# Fitting a minibinder to a Chlamydiia acylphosphatase

How does a small protein cover a surface that is charged in one place and greasy in the next? This site on an acylphosphatase from Chlamydiia combines arginines, histidines, a glycine-rich loop and exposed hydrophobic side chains. A binder has to bury the greasy parts while compensating the polar groups for the water they lose.

The target sequence is: MSDFEFKNIKLELHVIVWGRVQGVGFRMAARHYALKYNLVGSVQNLEDGNVEIFAQGSRQELEKFIQDIKDHFNHGYIARMDTKYSKPTHAFHQFMILS

The starting minibinder, 87 residues long, is: MSIIEKKAKEAEKRIEEVEKILEEKKDKLTEEEKKKLEMILYDLKILLAYLLGQGPEEIDIEDLFGFYDVSSEKFEFIIKFLKKKFL

Modelled complex:
Amino acid sequence: MSDFEFKNIKLELHVIVWGRVQGVGFRMAARHYALKYNLVGSVQNLEDGNVEIFAQGSRQELEKFIQDIKDHFNHGYIARMDTKYSKPTHAFHQFMILS
Amino acid sequence: MSIIEKKAKEAEKRIEEVEKILEEKKDKLTEEEKKKLEMILYDLKILLAYLLGQGPEEIDIEDLFGFYDVSSEKFEFIIKFLKKKFL
Repeated sequence: MSDFEFKNIKLELHVIVWGRVQGVGFRMAARHYALKYNLVGSVQNLEDGNVEIFAQGSRQELEKFIQDIKDHFNHGYIARMDTKYSKPTHAFHQFMILS
Repeated sequence: MSIIEKKAKEAEKRIEEVEKILEEKKDKLTEEEKKKLEMILYDLKILLAYLLGQGPEEIDIEDLFGFYDVSSEKFEFIIKFLKKKFL
């Protein structure tokens, strides 16, 4: 399998974010960093105060996306970020803010 | 002048300041400083588009002002640091 084929394997990233993450433009940031890397997926505020992200793309793009989010909120907004990589389990056509 | 118009003018001013630093000080910036400034510039341009009603979608005012506030904190931190470095 060529290096090019490995680099283009599509993964799904599932993220739950804890902290001061609602009402601080988190969903706007997630949407636009996802667009920067041509990711599809979703972001939404959860009723418990957390934020949930699904994002699909290459591992490289997904890692850069997460780093941009961390860099944007690097002054103590994010208390915890749980990430899980898997095969795609959702049919996304764009990156959407759900709520 | 409305609060949206005031924020838009401030974003424009900040964009100009970041662009000036990237052009005039590029040989004195580390790669990490360049990346931070480029990210701030990207954020400011998106913010300005929404403040001018030119965003690709409608967005809640809470999200917009939250994004503005976090972007402002980042801008002030890096600009204060760089002014000390170059002065």

All structures and binding effects here are computed predictions, and none is a laboratory measurement. Each trial mutates the parent, meaning the best binder design so far.

## The binder's helices and connecting loop

What is S to N at position 71, where the binder's third helix grazes target H72, likely to do to binding? Likely diminish it, so the serine stays. N71 still only brushes H72, while the hydrogen bonds from binder D43 to target H72 and binder Y50 to target H32 disappear. New contacts with H32 apparently fail to compensate.

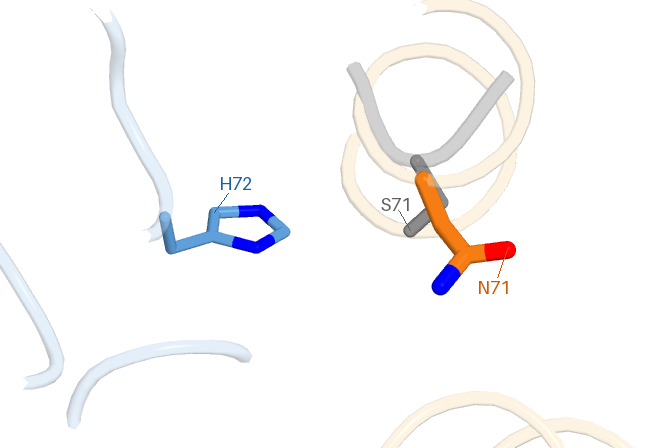
S to N at position 71 beside target H72, with the old side chain gray, the new one orange and target residues blue. Only one of the repeated predictions is pictured each time, with dashes for its possible hydrogen bonds; the text follows the consensus of the predictions, so the two can differ.

Would ordering I to F at position 46, E to R at position 57 and V to A at position 70 give me a better binder? I46 rests on target H32, E57 pairs with target R31, and V70 nestles among target V24, H72, F73 and Y77. No, the prediction is a far worse binder, with no reliable placement. Crowding, charge repulsion or lost hydrophobic contact could each be responsible.

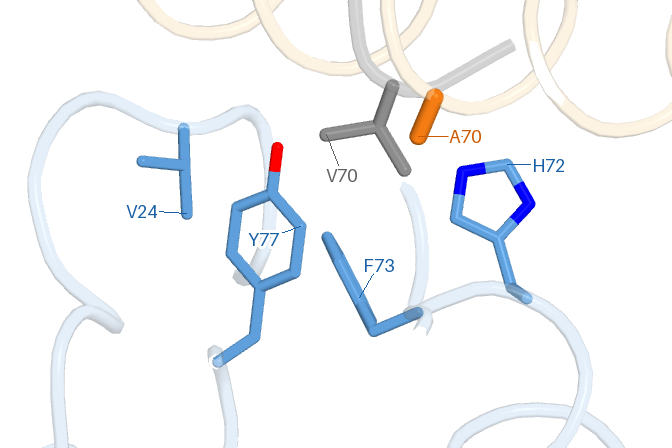
V to A at position 70, with target V24, H72, F73 and Y77.

Does combining Y to R at position 50, P to Y at position 56 and D to N at position 60 enhance binding? Y50 touches target M28 and hydrogen-bonds to target H32, P56 leans on that histidine, and D60 forms a salt bridge with target R27. No, predicted binding drops sharply, and the bound arrangement becomes uncertain. A more positive binder may be a poor match for the target's arginines.

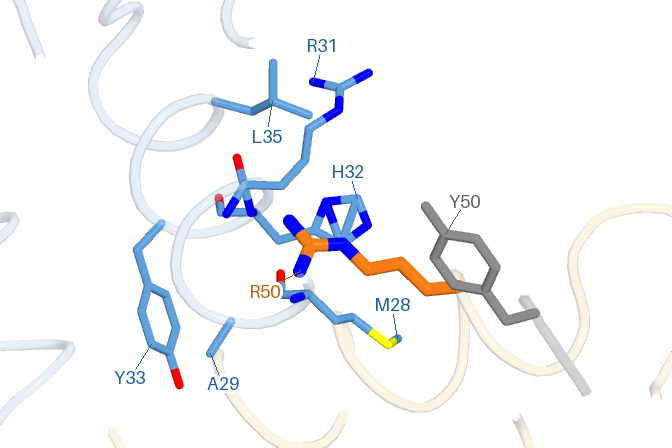
Y to R at position 50, overlaid on the parent's pose near target M28, R31 and H32.

Should Y to L at position 42, D to I at position 43 and Y to I at position 50 go into affinity maturation? Y42 contacts target Y33, K36 and the H32 backbone, D43 hydrogen-bonds to target Y33 and H72, and Y50 covers target M28 and H32. No, together they severely undermine modelled binding. No convincing complex forms, perhaps because the aromatic rings and hydrogen bonds go at once.

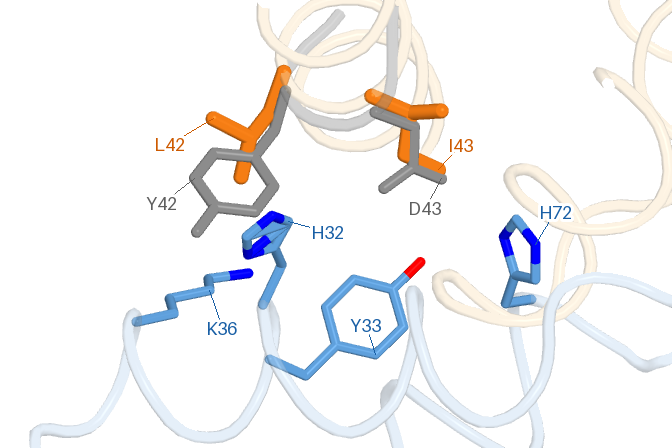
Y to L at position 42 and D to I at position 43, overlaid on the parent's pose with target H32, Y33, K36 and H72.

## The target's arginines and glycine-rich loop

Would P to D at position 56, where the binder's loop rests against target H32, strengthen the grip? Yes, it is predicted to strengthen binding, and this variant becomes the parent. D56 forms a salt bridge with target R31, and binder D63 gains contact with target G25. The arginine probably has room for another acidic partner alongside binder E57.

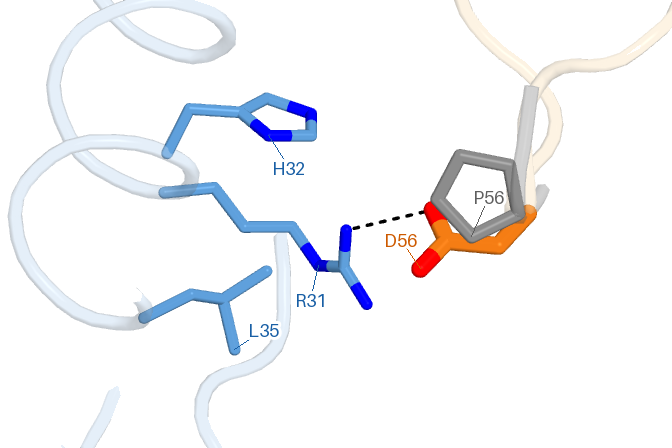
P to D at position 56, with target R31, H32 and L35.

Suppose someone swaps D to E at position 63, where the aspartate touches target G25 and pairs with target R27. Is that an upgrade? Yes, a predicted upgrade, and it is carried forward. E63 keeps those contacts, lies against R27 and hydrogen-bonds to the backbone of target F26, R27 and M28. The extra methylene probably lets the carboxylate reach the start of that helix, where free backbone NH groups welcome a negative charge.

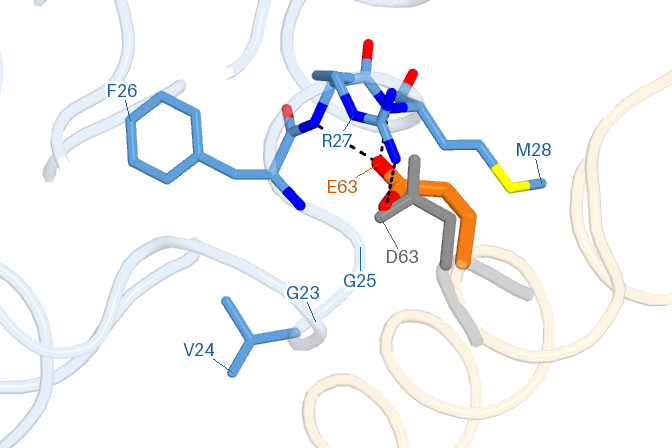
D to E at position 63, with the target stretch from G23 to M28.

## The faces of the binder's helices

What is F to M at position 67, whose ring lies against target M28, A29 and H72, likely to do to binding? Likely diminish it greatly. The model cannot place this variant with confidence. Methionine is also hydrophobic, so the loss suggests that this spot needs the ring's broad, rigid shape.

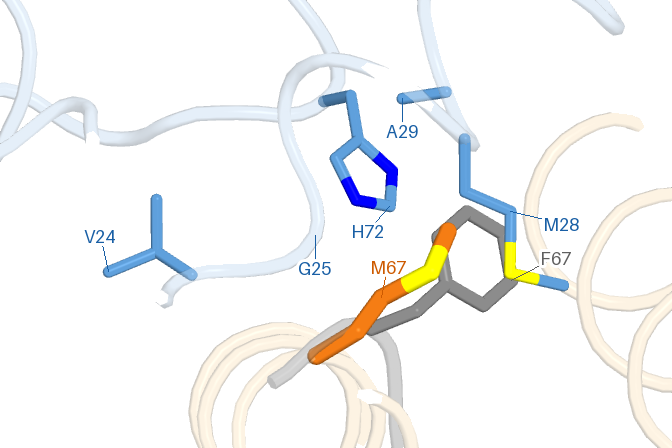
F to M at position 67, overlaid on the parent's pose near target G25, M28, A29 and H72.

Would ordering D to A at position 43, D to R at position 69 and S to V at position 71 give me a better binder? D43 hydrogen-bonds to target Y33 and H72, D69 has no lasting target contact, and S71 grazes that same histidine. Yes, a better binder is predicted, and all three mutations enter the parent.

The new side chains make only glancing contact: A43 with target Y33 and H72, R69 with target G23, and V71 with target H72. Binder E63 gains packing against target M28, while binder Y42 loses target K36 and binder V70 loses target H72. These contacts do not explain the gain. A steadier helix or a lower cost of burying charge might, but no single mutation can take the credit.

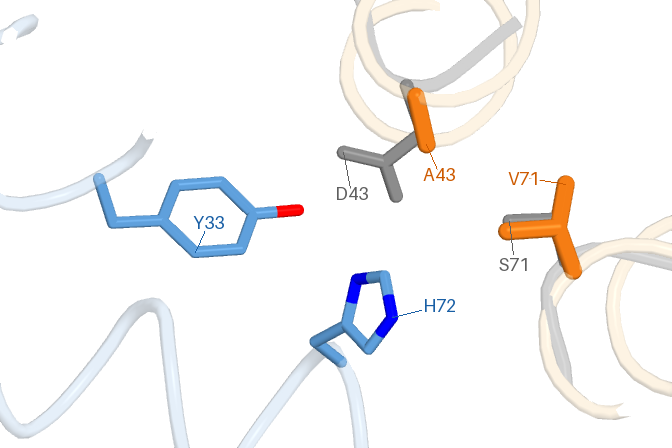
D to A at position 43 and S to V at position 71, with target Y33 and H72.

Does combining I to H at position 46, R to Q at position 69 and E to Y at position 73 enhance binding? I46 sits on target H32, R69 brushes target G23, and E73 hydrogen-bonds to target Y77. No, it greatly reduces computed binding. H46 meets target M28 instead, and neither Q69 nor Y73 holds a target contact. Binder M39 and Y42 also change partners, suggesting that the second helix slips along the site.

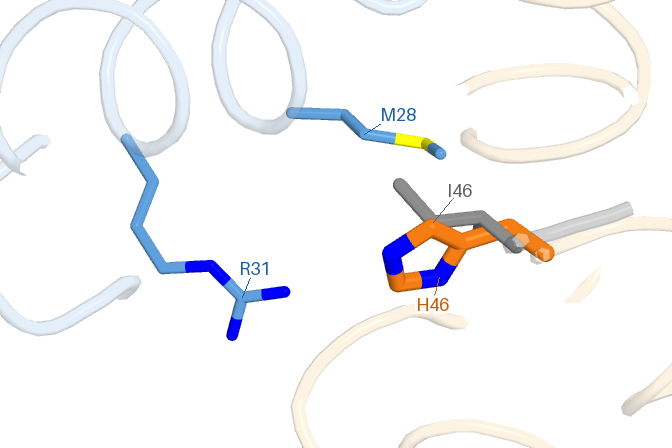
I to H at position 46 near target M28 and R31, with the parent overlaid on the variant's pose.

## Around the target's G23, R27 and M28

Should G to N at position 66, where the binder skims target G23, V24 and G25, go into affinity maturation? No, it badly undermines predicted binding, leaving no dependable docking arrangement. The helix probably passes too close to the target loop to fit an asparagine side chain.

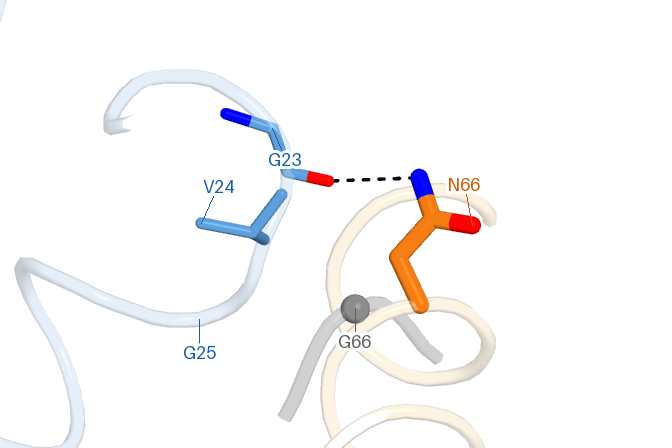
G to N at position 66, with target G23, V24 and G25.

Would D to L at position 56, E to K at position 63 and R to E at position 69 strengthen the grip? D56 pairs with target R31, E63 holds target R27 and the neighbouring backbone, and R69 grazes target G23. No, the modelled grip is far weaker, with no clear binding position. Losing both acids is a plausible cause, especially as lysine brings positive charge to a site suited to an anion.

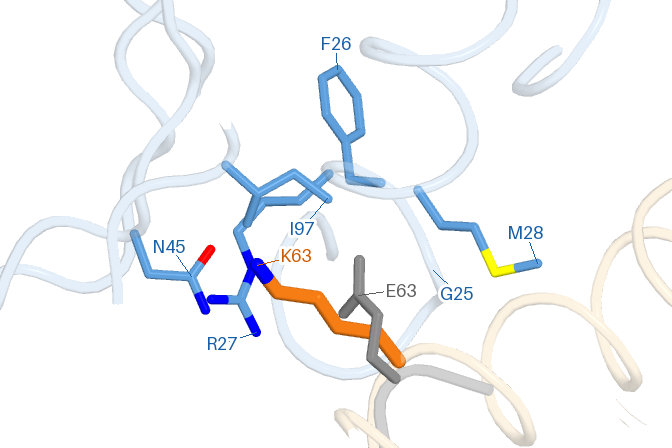
E to K at position 63, overlaid on the parent's pose near target G25, F26, R27 and M28.

Suppose someone swaps Y to L at position 50, E to A at position 57 and D to T at position 60. Is that an upgrade? Y50 engages target M28 and H32, E57 meets target R31 and I97, and D60 pairs with target R27. No, it is a large predicted downgrade. L50 keeps only target M28, A57 and T60 lose their partners, and binder E63 and L64 each give up a contact with M28. The missing salt bridges and ring may share the blame.

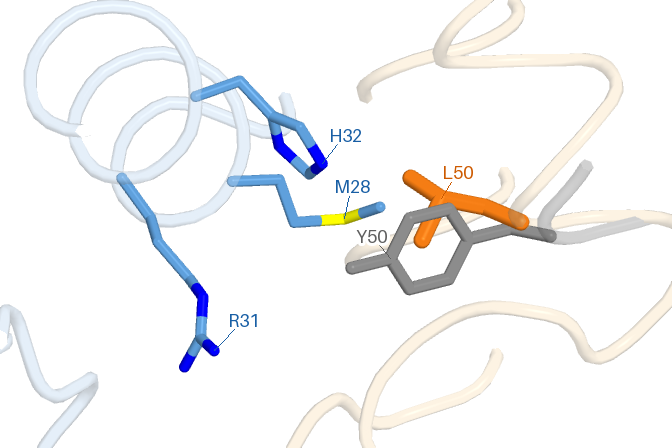
Y to L at position 50, with target M28, R31 and H32.

What is E to H at position 62, which just reaches target G23, likely to do to binding? Likely nothing, so the parent stays. H62 makes no persistent target contact, suggesting that this position lies at the fringe of the interface.

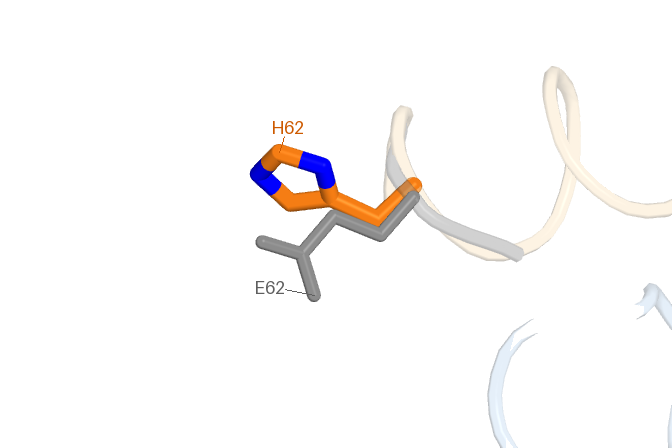
E to H at position 62, with no target residue close enough to draw.

Would ordering Y to W at position 42, E to R at position 63 and E to K at position 73 give me a better binder? Y42 touches target Y33 and the H32 backbone, E63 grips target G25 through M28, and E73 hydrogen-bonds to target Y77. No, a much worse binder is expected, and no trustworthy complex emerges. Arginine cannot accept the backbone hydrogen bonds and may repel target R27, though the other mutations could also hurt.

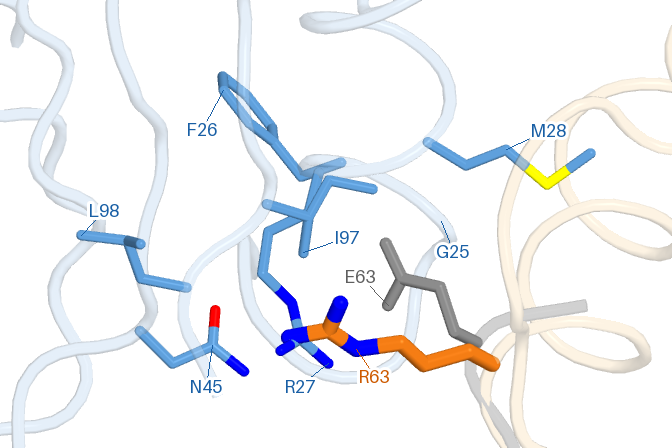
E to R at position 63, overlaid on the parent's pose near target G25, F26, R27 and M28.

## From the target's Y33 and H72 across to its loop

Does combining M to I at position 39, E to Q at position 63 and V to G at position 70 enhance binding? M39 spans target Y33, D68, D71 and H72, E63 holds target R27 and nearby backbone, and V70 meets target V24, F73 and Y77. No, predicted binding falls steeply, and the binder's placement is unresolved. Lost reach, lost charge and a helix loosened by glycine are all possible causes.

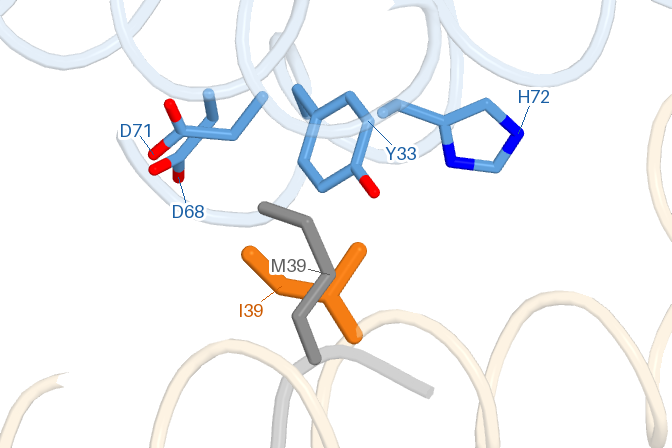
M to I at position 39, with target Y33, D68, D71 and H72.

Should Y to F at position 42, where the tyrosine rests on target Y33 and hydrogen-bonds to the target's H32 backbone, go into affinity maturation? It is optional, since predicted binding is about the same, and the parent keeps tyrosine. F42 loses the hydrogen bond but lies against target H32, Y33 and K36. Ring packing appears to be enough here.

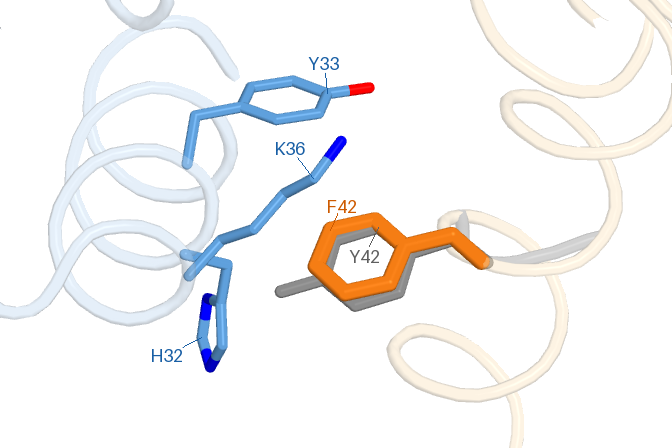
Y to F at position 42, with target H32, Y33 and K36.

Would M to Y at position 39, where methionine stretches across target Y33, D68, D71 and H72, strengthen the grip? No, it weakens the computed grip considerably. Y39 hydrogen-bonds to target Y33 and still touches target H72, but loses the two aspartates. A rigid ring probably follows this surface less well than a flexible chain.

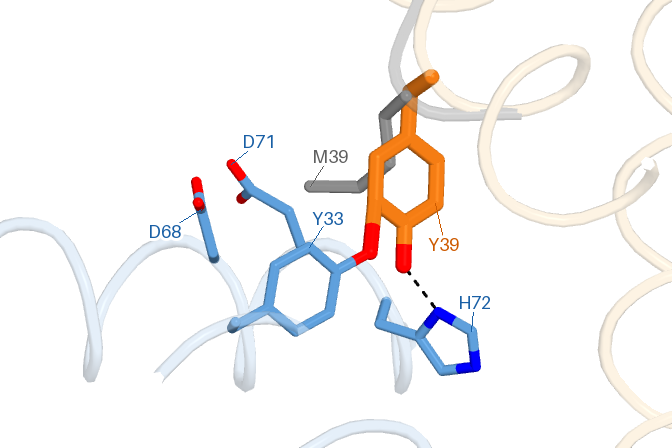
M to Y at position 39, with target Y33, D68, D71 and H72.

Suppose someone swaps E to F at position 62, which lightly touches target G23. Is that an upgrade? No, the prediction is more of a wash, and the glutamate stays. F62 also only skims G23. Since glutamate, histidine and phenylalanine fare alike, this side chain probably contributes little.

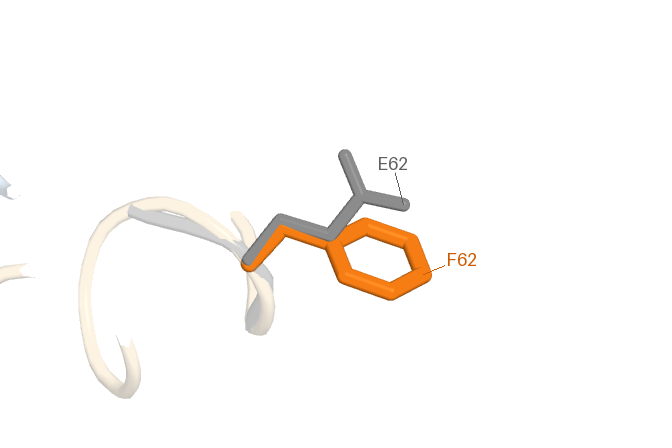
E to F at position 62, with no target residue near enough to show.

What is F to I at position 67, where the ring covers target G25, M28, A29 and H72, likely to do to binding? Likely diminish it severely. The variant finds no well-defined place on the target. Like methionine, branched isoleucine seems unable to stand in for the flat aromatic ring.

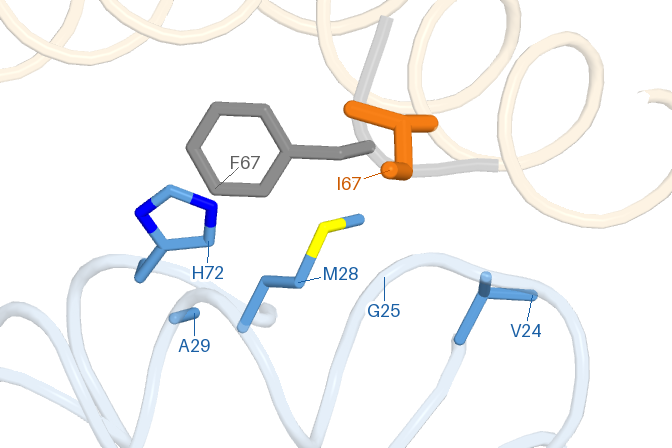
F to I at position 67, with target V24, G25, M28, A29 and H72.

## The whole interface

The best design overall is: MSIIEKKAKEAEKRIEEVEKILEEKKDKLTEEEKKKLEMILYALKILLAYLLGQGDEEIDIEELFGFYRVVSEKFEFIIKFLKKKFL

It carries D to A at position 43, P to D at position 56, D to E at position 63, D to R at position 69 and S to V at position 71. It is predicted to bind far better than the starting design, and its interface is modelled with confidence.

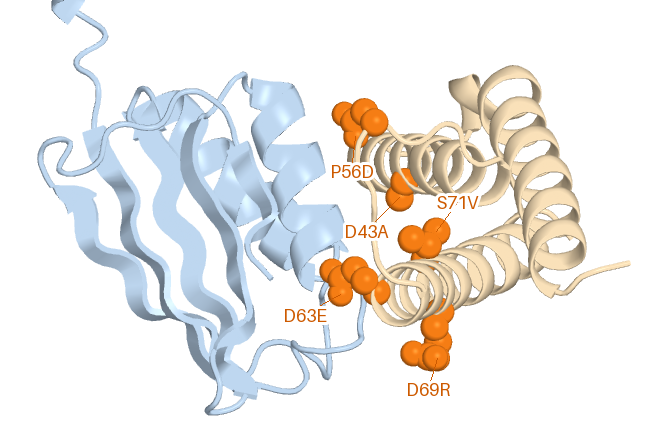
The final complex, with the target pale blue, the binder pale orange and side chains that differ from the start as orange spheres.

What does this target want from a binder? The predictions favor acids facing its arginines. The clearest cases are aspartate at position 56, beside target R31, and glutamate at position 63, long enough to reach both target R27 and the backbone around it. Binder E57 and D60 add salt bridges, although no trial isolates their value.

The predictions also favor closely fitted hydrophobic side chains on the binder: phenylalanine at position 67, flexible methionine at position 39, and either tyrosine or phenylalanine at position 42. Binder I46, Y50 and V70 look worth keeping, as does the set of A43, R69 and V71, though that evidence comes from combined mutations. Position 62 tolerates quite different side chains.

The predictions argue against neutralizing or reversing the acids that face the arginines, replacing the ring at position 67 with an aliphatic chain, putting tyrosine at position 39 or asparagine at position 71, and adding bulk where binder G66 passes the target's loop.